The starting design is an antibody Fv set against a mostly helical face of a DinB-like domain-containing protein from Bacillales. All structures and binding changes described here are computational predictions, not observations.

Target sequence: MDRKDIFLEQLLACHNENNWFVSLQSALDGLTEEQASWKDTDATNSIWEIVNHLIFWNDRILKRFYGFAAQEQIKNNDDTFQNIRNLDWHATVAQIDTIMEKWQTALHNCDETKLALSQSAETEETWTSVLLNFTIHNAYHIGQVISIRKQQGSWEREHGVH

Starting design: VH: QVQLVQSGAEVKKPGSSVKVSCKASGYTFIYYYIHWVRQAPGQGLEWMGEINPKDGKTDYNQRFKGRVTITADESTSTAYMELSSLRSEDTAVYYCARSHRGTGIGFDIWGQGTLVTVSS VL: DIVMTQTPLSLSVTPGQPASISCRSSQSLYSEEYYFQLHWYLQKPGQSPQLLIYEAVFRFSGVPDRFSGSGSGTDFTLKISRVEAEDVGVYYCMQSVQTPYTFGQGTKLEIK

A model of the two together, with the target as the first chain:
């Protein structure tokens, strides 16, 4: 099994193919805009803010993977949770879904040898290392989404894995 | 099934107007822009304008200079394009197409087209 | 208005051979939000246009993998690795970076 096949499987597990945990598609299924905006009084982020954060990082890394130049430096990680595009919830869900589809296309079409290359001339971090970390990052936040849904009462046992 | 179904062919005289309908089904109408694109016989594609059905905002190709009006009716999931002061060069097939507001995918679903013939 | 120039305007290809269509824009089609706002459509004889490639490089759902897009800035290419009879029609590029959205002139692909 090639490294890109491994990462494709991890991306699918995070996107829309339930495996050892529910995918993002399953985690977001049935959420209303009100539920996505909900915050615990002591909590720092809503589900919507977490999805914005996933959009930001998955899109940013995908642009680097395609070799697009000159992404602006982020000033504060908290800014990545903001609704920069002023999209509604349904548009936000469609955006992350599309970004995840783009990632699957990118990995399916890339040469295996690309994964051993550095992501830029200024770092030793390979695409293998980047893919390892951002897929785990996706899974981490999917877990947060599920936890918030359980806290707010919007999670049914039938959504889980068997 | 996601689809856009347009009204039937029309024959019009110069100076009159035509209103073409585009009925959406199989998806949530207000999440997609509706665009109108025309194609004169043997010619390429020409974008006429767009509407955001959620708020009714439009953007028009200035080439048509107030001759085109695009509207949308949320209750029927139908968009309309009206072209006034028709001329013979407006003889074309008129397409509607949708694009998602948040994804950048382009025009993923097109209507079947409506032939408008302008002749004296 | 952004001018979109396609080359060639007509292309005749032996079945099973590759084809390549170029699209050049009068200004950059880059968008921070959506990559390059360049899309490819196929209009088969007697049909409505259908989306093939969006944002220069992404294959739309259900489009065969023999279709690929590449390019950046102002220069873009659609490639068909092995042309089939069902690929006959007119290919259009379109920019959606700013209104009015504009199409290339079209490239007619025929089988010889």
């Amino acid at each position: 099994m090639d490294r890109k096949d491994i990462f494709l499987e991890q991306l699918l597990a995070c996107h829309n193919e339930n495996n050892w945990f529910v995918s993002l598609q399953s985690a977001l299924d049935g959420l209303t805009e009100e539920q996505a905006s909900w915050k615990d009084t002591d909590a720092t982020n809503s589900i919507w803010e977490i999805v914005n954060h996933l959009i930001f990082w998955n899109d940013r890394i995908l642009k680097r993977f395609y070799g697009f130049a000159a992404q602006e430096q982020i000033k504060n990680n908290d800014d990545t949770f903001q609704n920069i595009r002023n999209l509604d919830w349904h548009a936000t869900v469609a955006q992350i879904d599309t970004i995840m589809e783009k990632w699957q296309t990118a990995l399916h079409n890339c040469d295996e040898t690309k994964l051993a290359l550095s992501q830029s001339a200024e770092t030793e971090e390979t695409w293998t290392s980047v893919l390892l970390n951002f897929t785990i990052h996706n899974a981490y936040h999917i877990g947060q989404v599920i936890s918030i849904r359980k806290q707010q009462g919007s999670w049914e046992r039938e959504h889980g894995v068997h | 099934q996601v689809q856009l179904v347009q009204s039937g062919a029309e024959v019009k005289k110069p100076g009159s107007s035509v209103k073409v309908s585009c009925k959406a089904s199989g998806y949530t109408f207000i999440y997609y822009y509706i665009h109108w694109v025309r194609q004169a016989p043997g010619q390429g594609l020409e974008w006429m304008g767009e509407i955001n059905p959620k708020d009714g905002k439009t953007d028009y190709n200035q080439r048509f200079k107030g001759r085109v009006t695009i509207t949308a009716d949320e209750s029927t999931s139908t968009a309309y394009m009206e072209l006034s002061s028709l001329r013979s060069e407006d003889t074309a097939v008129y397409y509607c197409a949708r694009s998602h507001r948040g994804t950048g995918i382009g025009f993923d679903i097109w209507g079947q087209g409506t032939l408008v013939t302008v002749s004296s | 208005d952004i001018v979109m120039t396609q080359t060639p305007l007509s292309l005749s290809v032996t079945p099973g051979q590759p084809a390549s269509i170029s699209c050049r824009s009068s200004q950059s089609l880059y968008s921070e939000e959506y990559y390059f706002q360049l899309h490819w459509y196929l209009q088969k004889p007697g049909q409505s246009p259908q989306l093939l490639i969006y944002e220069a490089v992404f294959r739309f759902s259900g489009v065969p993998d023999r279709f690929s897009g590449s390019g950046s800035g102002t220069d873009f290419t659609l490639k068909i690795s092995r042309v089939e009879a069902e690929d006959v029609g007119v290919y259009y590029c379109m920019q959606s970076v700013q209104t009015p959205y504009t199409f290339g002139q079209g490239t007619k692909l025929e089988i010889k």

HC and LC mark the binder's heavy and light chains, each numbered sequentially rather than by an antibody scheme.

HC Lys54 and Arg101 form salt bridges with target Asp88, while the CDR-H3 loop lies along a helix bearing target Ala91, Ala94 and Thr98. In CDR-L1, LC Tyr35 hydrogen-bonds to target Asp59 and nestles among Leu62, Lys63, Phe68 and Lys102. CDR-L2 covers target Tyr66 and Lys102. Each variant is made from, and compared with, the best design so far, called the incumbent.

LC Arg59, in CDR-L2, only grazes target Asn109. Does R59Q strengthen the binder's hold on the target?

Result: Yes, predicted binding strengthens, and this variant becomes the incumbent. LC Gln59 lightly brushes target Thr105 and Asn109. Such faint contacts explain little, though removing a positive charge from a loop that faces target Lys102 may help.

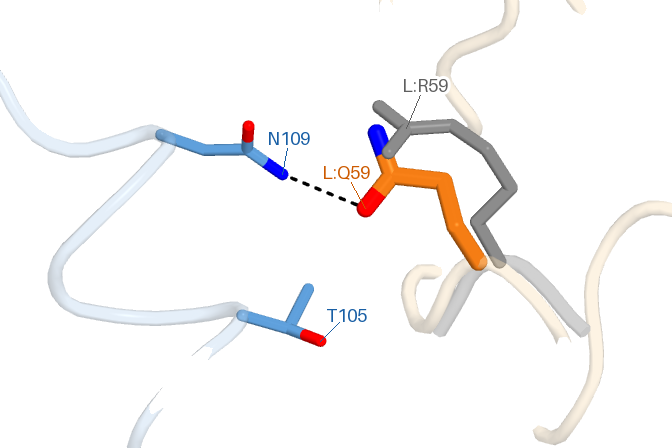
LC R59Q beside target Thr105 and Asn109, with the old side chain gray, the new one orange and target residues blue. Throughout, dashed lines are the polar contacts of just the one model drawn; the description keeps to bonds found in a majority of the models.

HC Tyr31, in CDR-H1, rests against target His90. LC Glu33, in CDR-L1, lies against target Arg85 and makes a backbone hydrogen bond with it. True or false: HC Y31F together with LC E33L costs some binding?

Result: False; predicted binding is retained, and the incumbent stays. Both new residues keep the old contacts, and LC Tyr35 gains hydrogen bonds to target Asp59. Neither the lost hydroxyl nor the lost carboxylate seems essential here, although opposing effects could cancel.

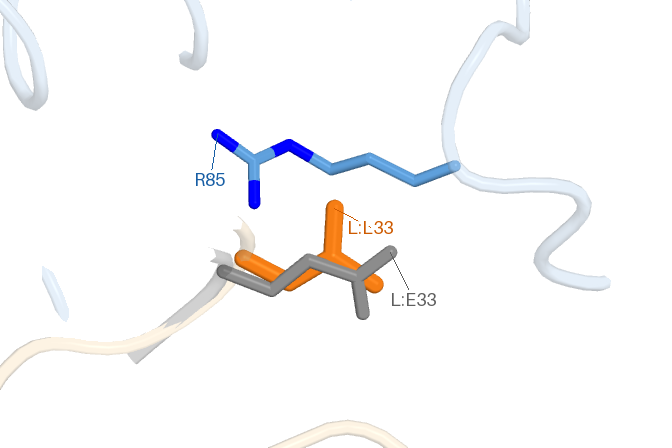
LC E33L beside target Arg85.

LC Val57, in CDR-L2, sits against target Tyr66. How does V57N alter recognition of the target?

Result: Predicted recognition worsens, so valine stays. The model cannot place this variant reliably. A polar amide is probably a poorer partner for the aromatic ring than valine's methyl groups.

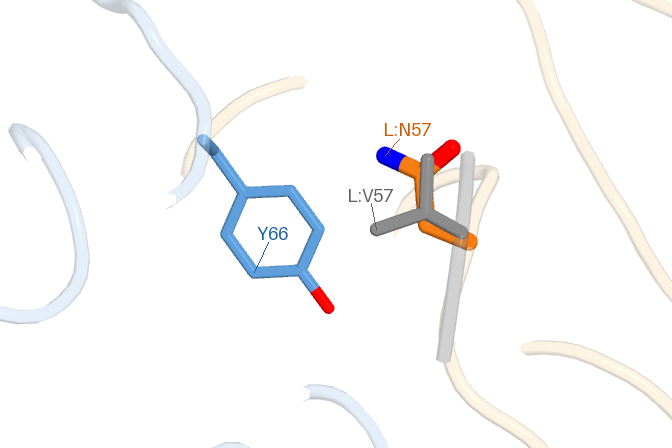
LC V57N beside target Tyr66.

LC Glu55, also in CDR-L2, forms a salt bridge with target Lys102. What does E55K do to affinity?

Result: It sharply reduces predicted affinity and is dropped. No dependable binding arrangement emerges, but the likely cause is that reversing the charge turns an attraction into a repulsion between two lysines.

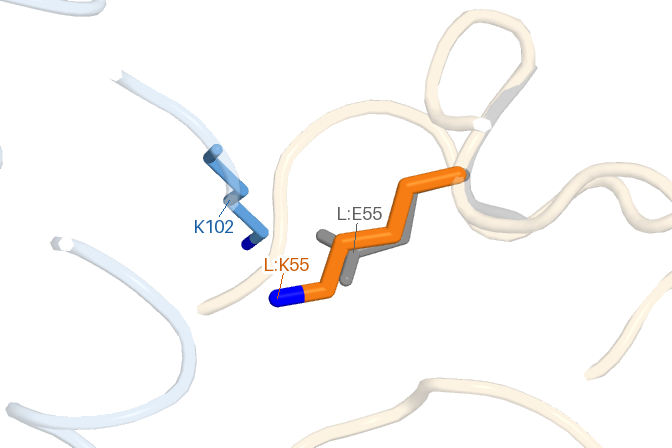
LC E55K near target Lys102, with the variant overlaid on the earlier design's pose.

HC Thr103, in CDR-H3, fits against target Ala94 and Thr98, one helical turn apart. Would T103H be a gain or a loss for binding?

Result: A large predicted loss, so threonine stays. The variant's placement is uncertain. A histidine ring may simply be too bulky for a position so close to the helix.

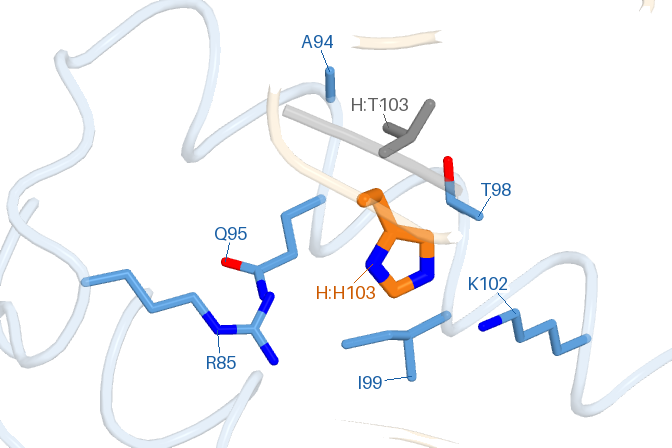
HC T103H among target residues including Ala94, Gln95 and Thr98.

Nearby, HC Ile105 leans on target Thr98. In the model, does I105N tighten or loosen the complex?

Result: It loosens the modelled complex greatly, and the incumbent stands. With no trustworthy structure, the reason is an inference: asparagine offers less nonpolar surface, and its amide is costly to shield from water without hydrogen-bond partners.

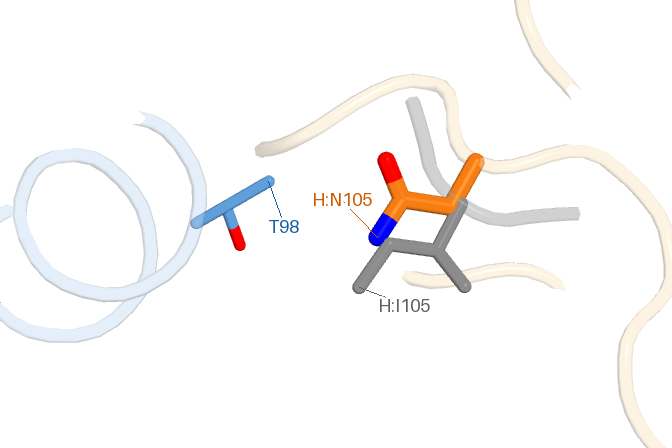
HC I105N beside target Thr98.

LC Glu32, in CDR-L1, makes a backbone hydrogen bond with target Lys63, while LC Gln59 skims target Thr105 and Asn109. Do E32V and Q59S together strengthen the binder's hold?

Result: No, predicted binding gets weaker, and neither is kept. LC Val32 lacks the hydrogen bond and only brushes target Glu72 and Arg85. LC Ser59 just reaches target Thr105, and LC Tyr54 gains contact with target Lys102. The lost bond or the shorter reach could be responsible, but the pair cannot be separated.

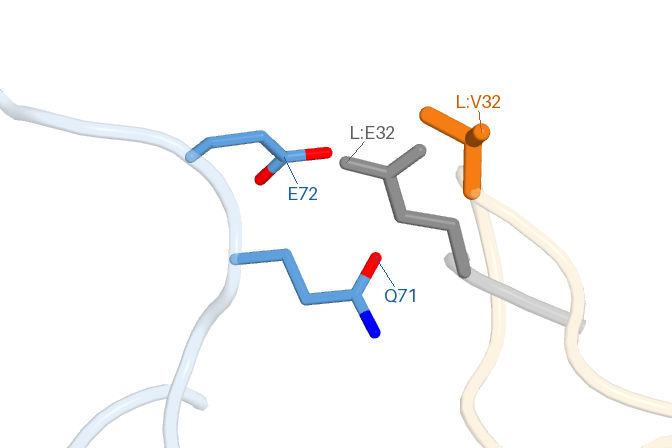
LC E32V near target Gln71 and Glu72.

In the incumbent, HC His100 of CDR-H3 touches target Ala94 and hydrogen-bonds to target His90, on which HC Tyr31 also rests. True or false: HC Y31D with H100R costs some binding?

Result: False; predicted binding rises greatly, and both mutations enter the incumbent. HC Asp31 keeps the contact with target His90 and adds a hydrogen bond to it. HC Arg100 still touches target Ala94 but makes no bond to His90, and LC Tyr54 settles against target Lys102. A carboxylate plausibly suits histidine, but this comparison cannot credit either mutation alone.

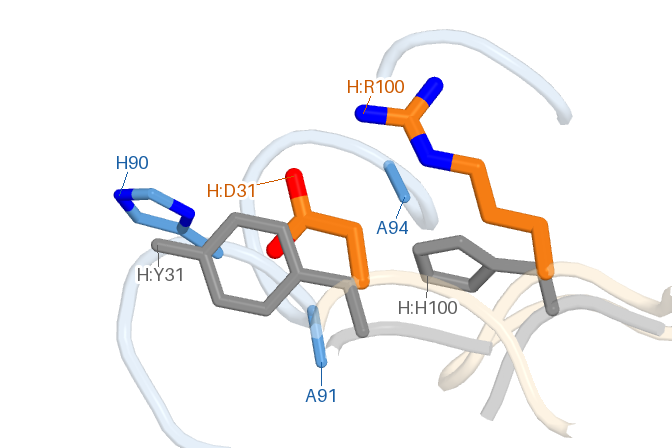
HC H100R and Y31D with target His90, Ala91 and Ala94.

LC Tyr54, a framework residue, now lies against target Lys102. How does Y54R alter recognition?

Result: Predicted recognition becomes far worse, so tyrosine stays. New salt bridges do appear, from LC Arg54 to target Glu101, HC Arg100 to target Asp97 and LC Glu33 to target Arg85. However, this position no longer contacts target Lys102, and HC Ile105 leaves target Thr98. The new ion pairs apparently cannot repay the lost packing, or perhaps the positive charge brought near the lysine.

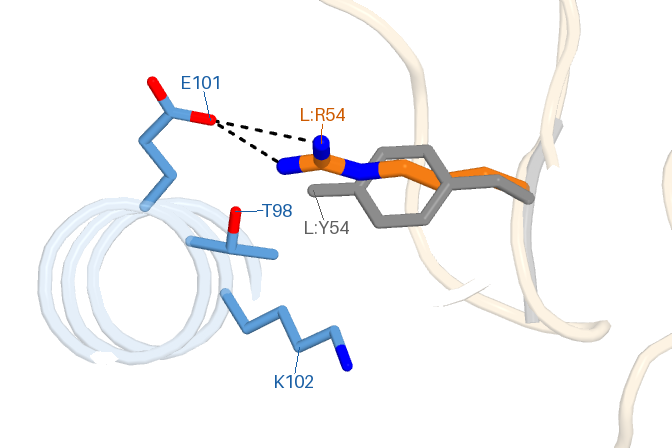
LC Y54R with target Thr98, Glu101 and Lys102.

HC Ile105 still meets target Thr98 in the incumbent. What does I105L do to affinity?

Result: It leaves predicted affinity about the same, and isoleucine stays. HC Leu105 has no consistent contact with the target. Since leucine is tolerated and asparagine is not, hydrophobic character may matter more than this particular contact, perhaps by supporting the loop's shape.

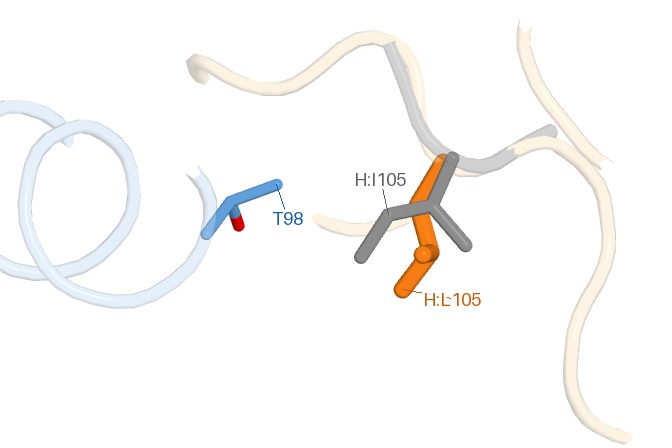
HC I105L beside target Thr98.

LC Tyr34, in CDR-L1, makes only glancing contact with target Lys63 and Arg85. Would Y34G be a gain or a loss?

Result: A predicted gain, which is carried forward. LC Gly34 itself scarcely reaches target Lys63 and Phe68, but its neighbours rearrange. LC Glu33 takes over the backbone hydrogen bond to target Lys63 from LC Glu32, and trades its own backbone bond with target Arg85 for a salt bridge. LC Tyr35 loses a hydrogen bond to the backbone of target Lys63 and gains one to target Asp59. Glycine's small size and flexibility probably let the loop reseat itself.

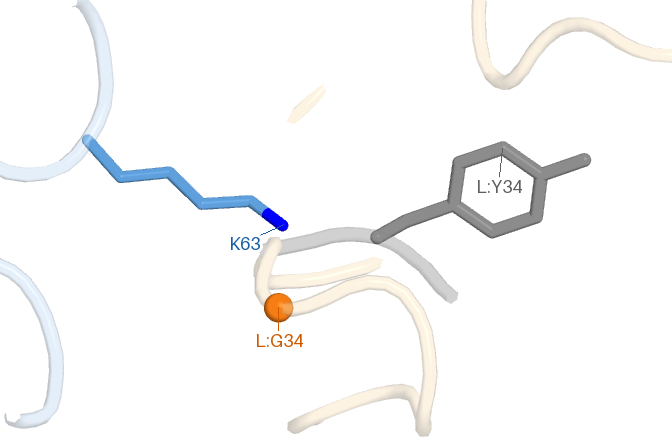
LC Y34G near target Lys63, with the earlier binder overlaid on the variant's pose.

LC Thr99, in CDR-L3, makes no lasting contact with the target. Does T99S tighten or loosen the modelled complex?

Result: Neither; computed binding is essentially unchanged, and the incumbent stands. Serine does not engage the target either, so the missing methyl group probably matters little.

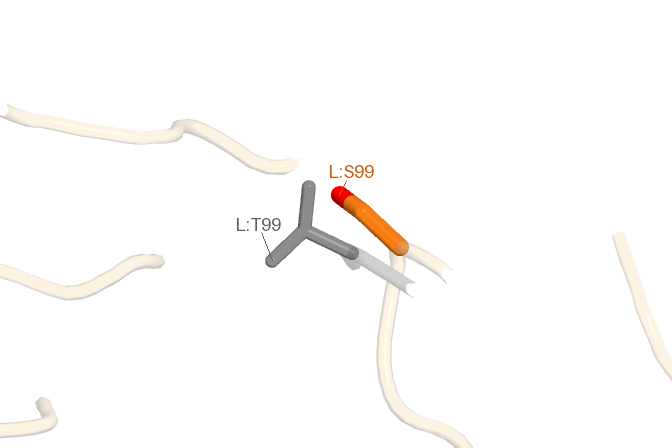
LC T99S, with no target residue close enough to draw.

LC Phe58, in CDR-L2, nestles against target Tyr66, Lys102 and Thr105. Does F58D strengthen the binder's hold?

Result: No, predicted binding gets much weaker, so phenylalanine stays. The model finds no convincing way to seat the variant. Although aspartate can pair with lysine, this patch seems to need a broad nonpolar surface against the tyrosine ring and the lysine's carbon chain.

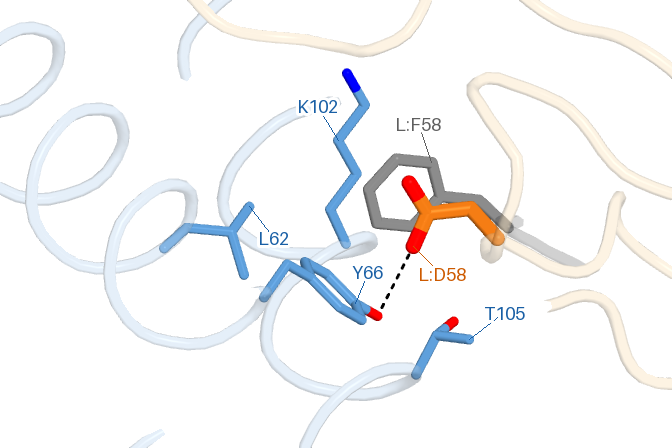
LC F58D among target Leu62, Tyr66, Lys102 and Thr105.

HC Asp31 touches target His90 and hydrogen-bonds to it. True or false: D31Y, with HC Arg100 left in place, costs some binding?

Result: True, predicted binding falls, and aspartate stays. HC Tyr31 also touches and hydrogen-bonds to target His90, so the contacts do not explain the difference. The reversal does show that aspartate contributes to the predicted gain in this background, while H100R remains untested alone.

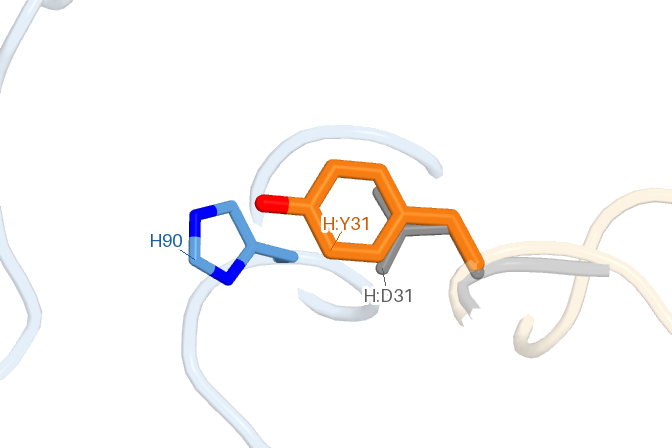
HC D31Y beside target His90.

The best design of the series carries HC Y31D and H100R with LC Y34G and R59Q. It is predicted to bind far better than the start, and its interface is modelled with confidence.

Final design: VH: QVQLVQSGAEVKKPGSSVKVSCKASGYTFIDYYIHWVRQAPGQGLEWMGEINPKDGKTDYNQRFKGRVTITADESTSTAYMELSSLRSEDTAVYYCARSRRGTGIGFDIWGQGTLVTVSS VL: DIVMTQTPLSLSVTPGQPASISCRSSQSLYSEEGYFQLHWYLQKPGQSPQLLIYEAVFQFSGVPDRFSGSGSGTDFTLKISRVEAEDVGVYYCMQSVQTPYTFGQGTKLEIK

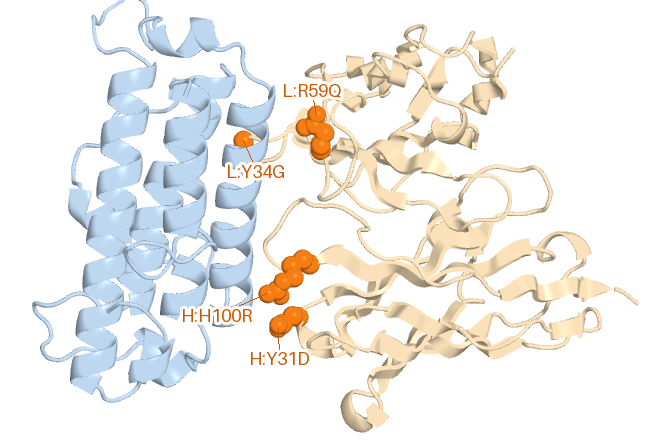
The whole final complex, with the target pale blue, the binder pale orange and side chains that differ from the start as orange spheres.

Against this target, the predictions favor nonpolar and aromatic packing around target Tyr66 and Lys102, supplied by LC Tyr54, Val57 and Phe58, with acidic LC Glu55 meeting the lysine's charge. Along target Ala94 and Thr98, they favor compact HC Thr103 and a hydrophobic isoleucine or leucine at HC 105. Polar partners surround this core: HC Asp31 for target His90, basic HC Lys54 and Arg101 for target Asp88, and neutral LC Gln59, which hydrogen-bonds to target Asn109 in the final model. Glycine is preferred to tyrosine at LC 34, where the flanking LC Glu33 and Tyr35 engage target Arg85 and Asp59.

The predictions disfavor positive charge at LC 54 or 55, a bulky ring at HC 103, and small polar or charged replacements at LC 57, LC 58 and HC 105. They also caution against trading established packing for extra salt bridges.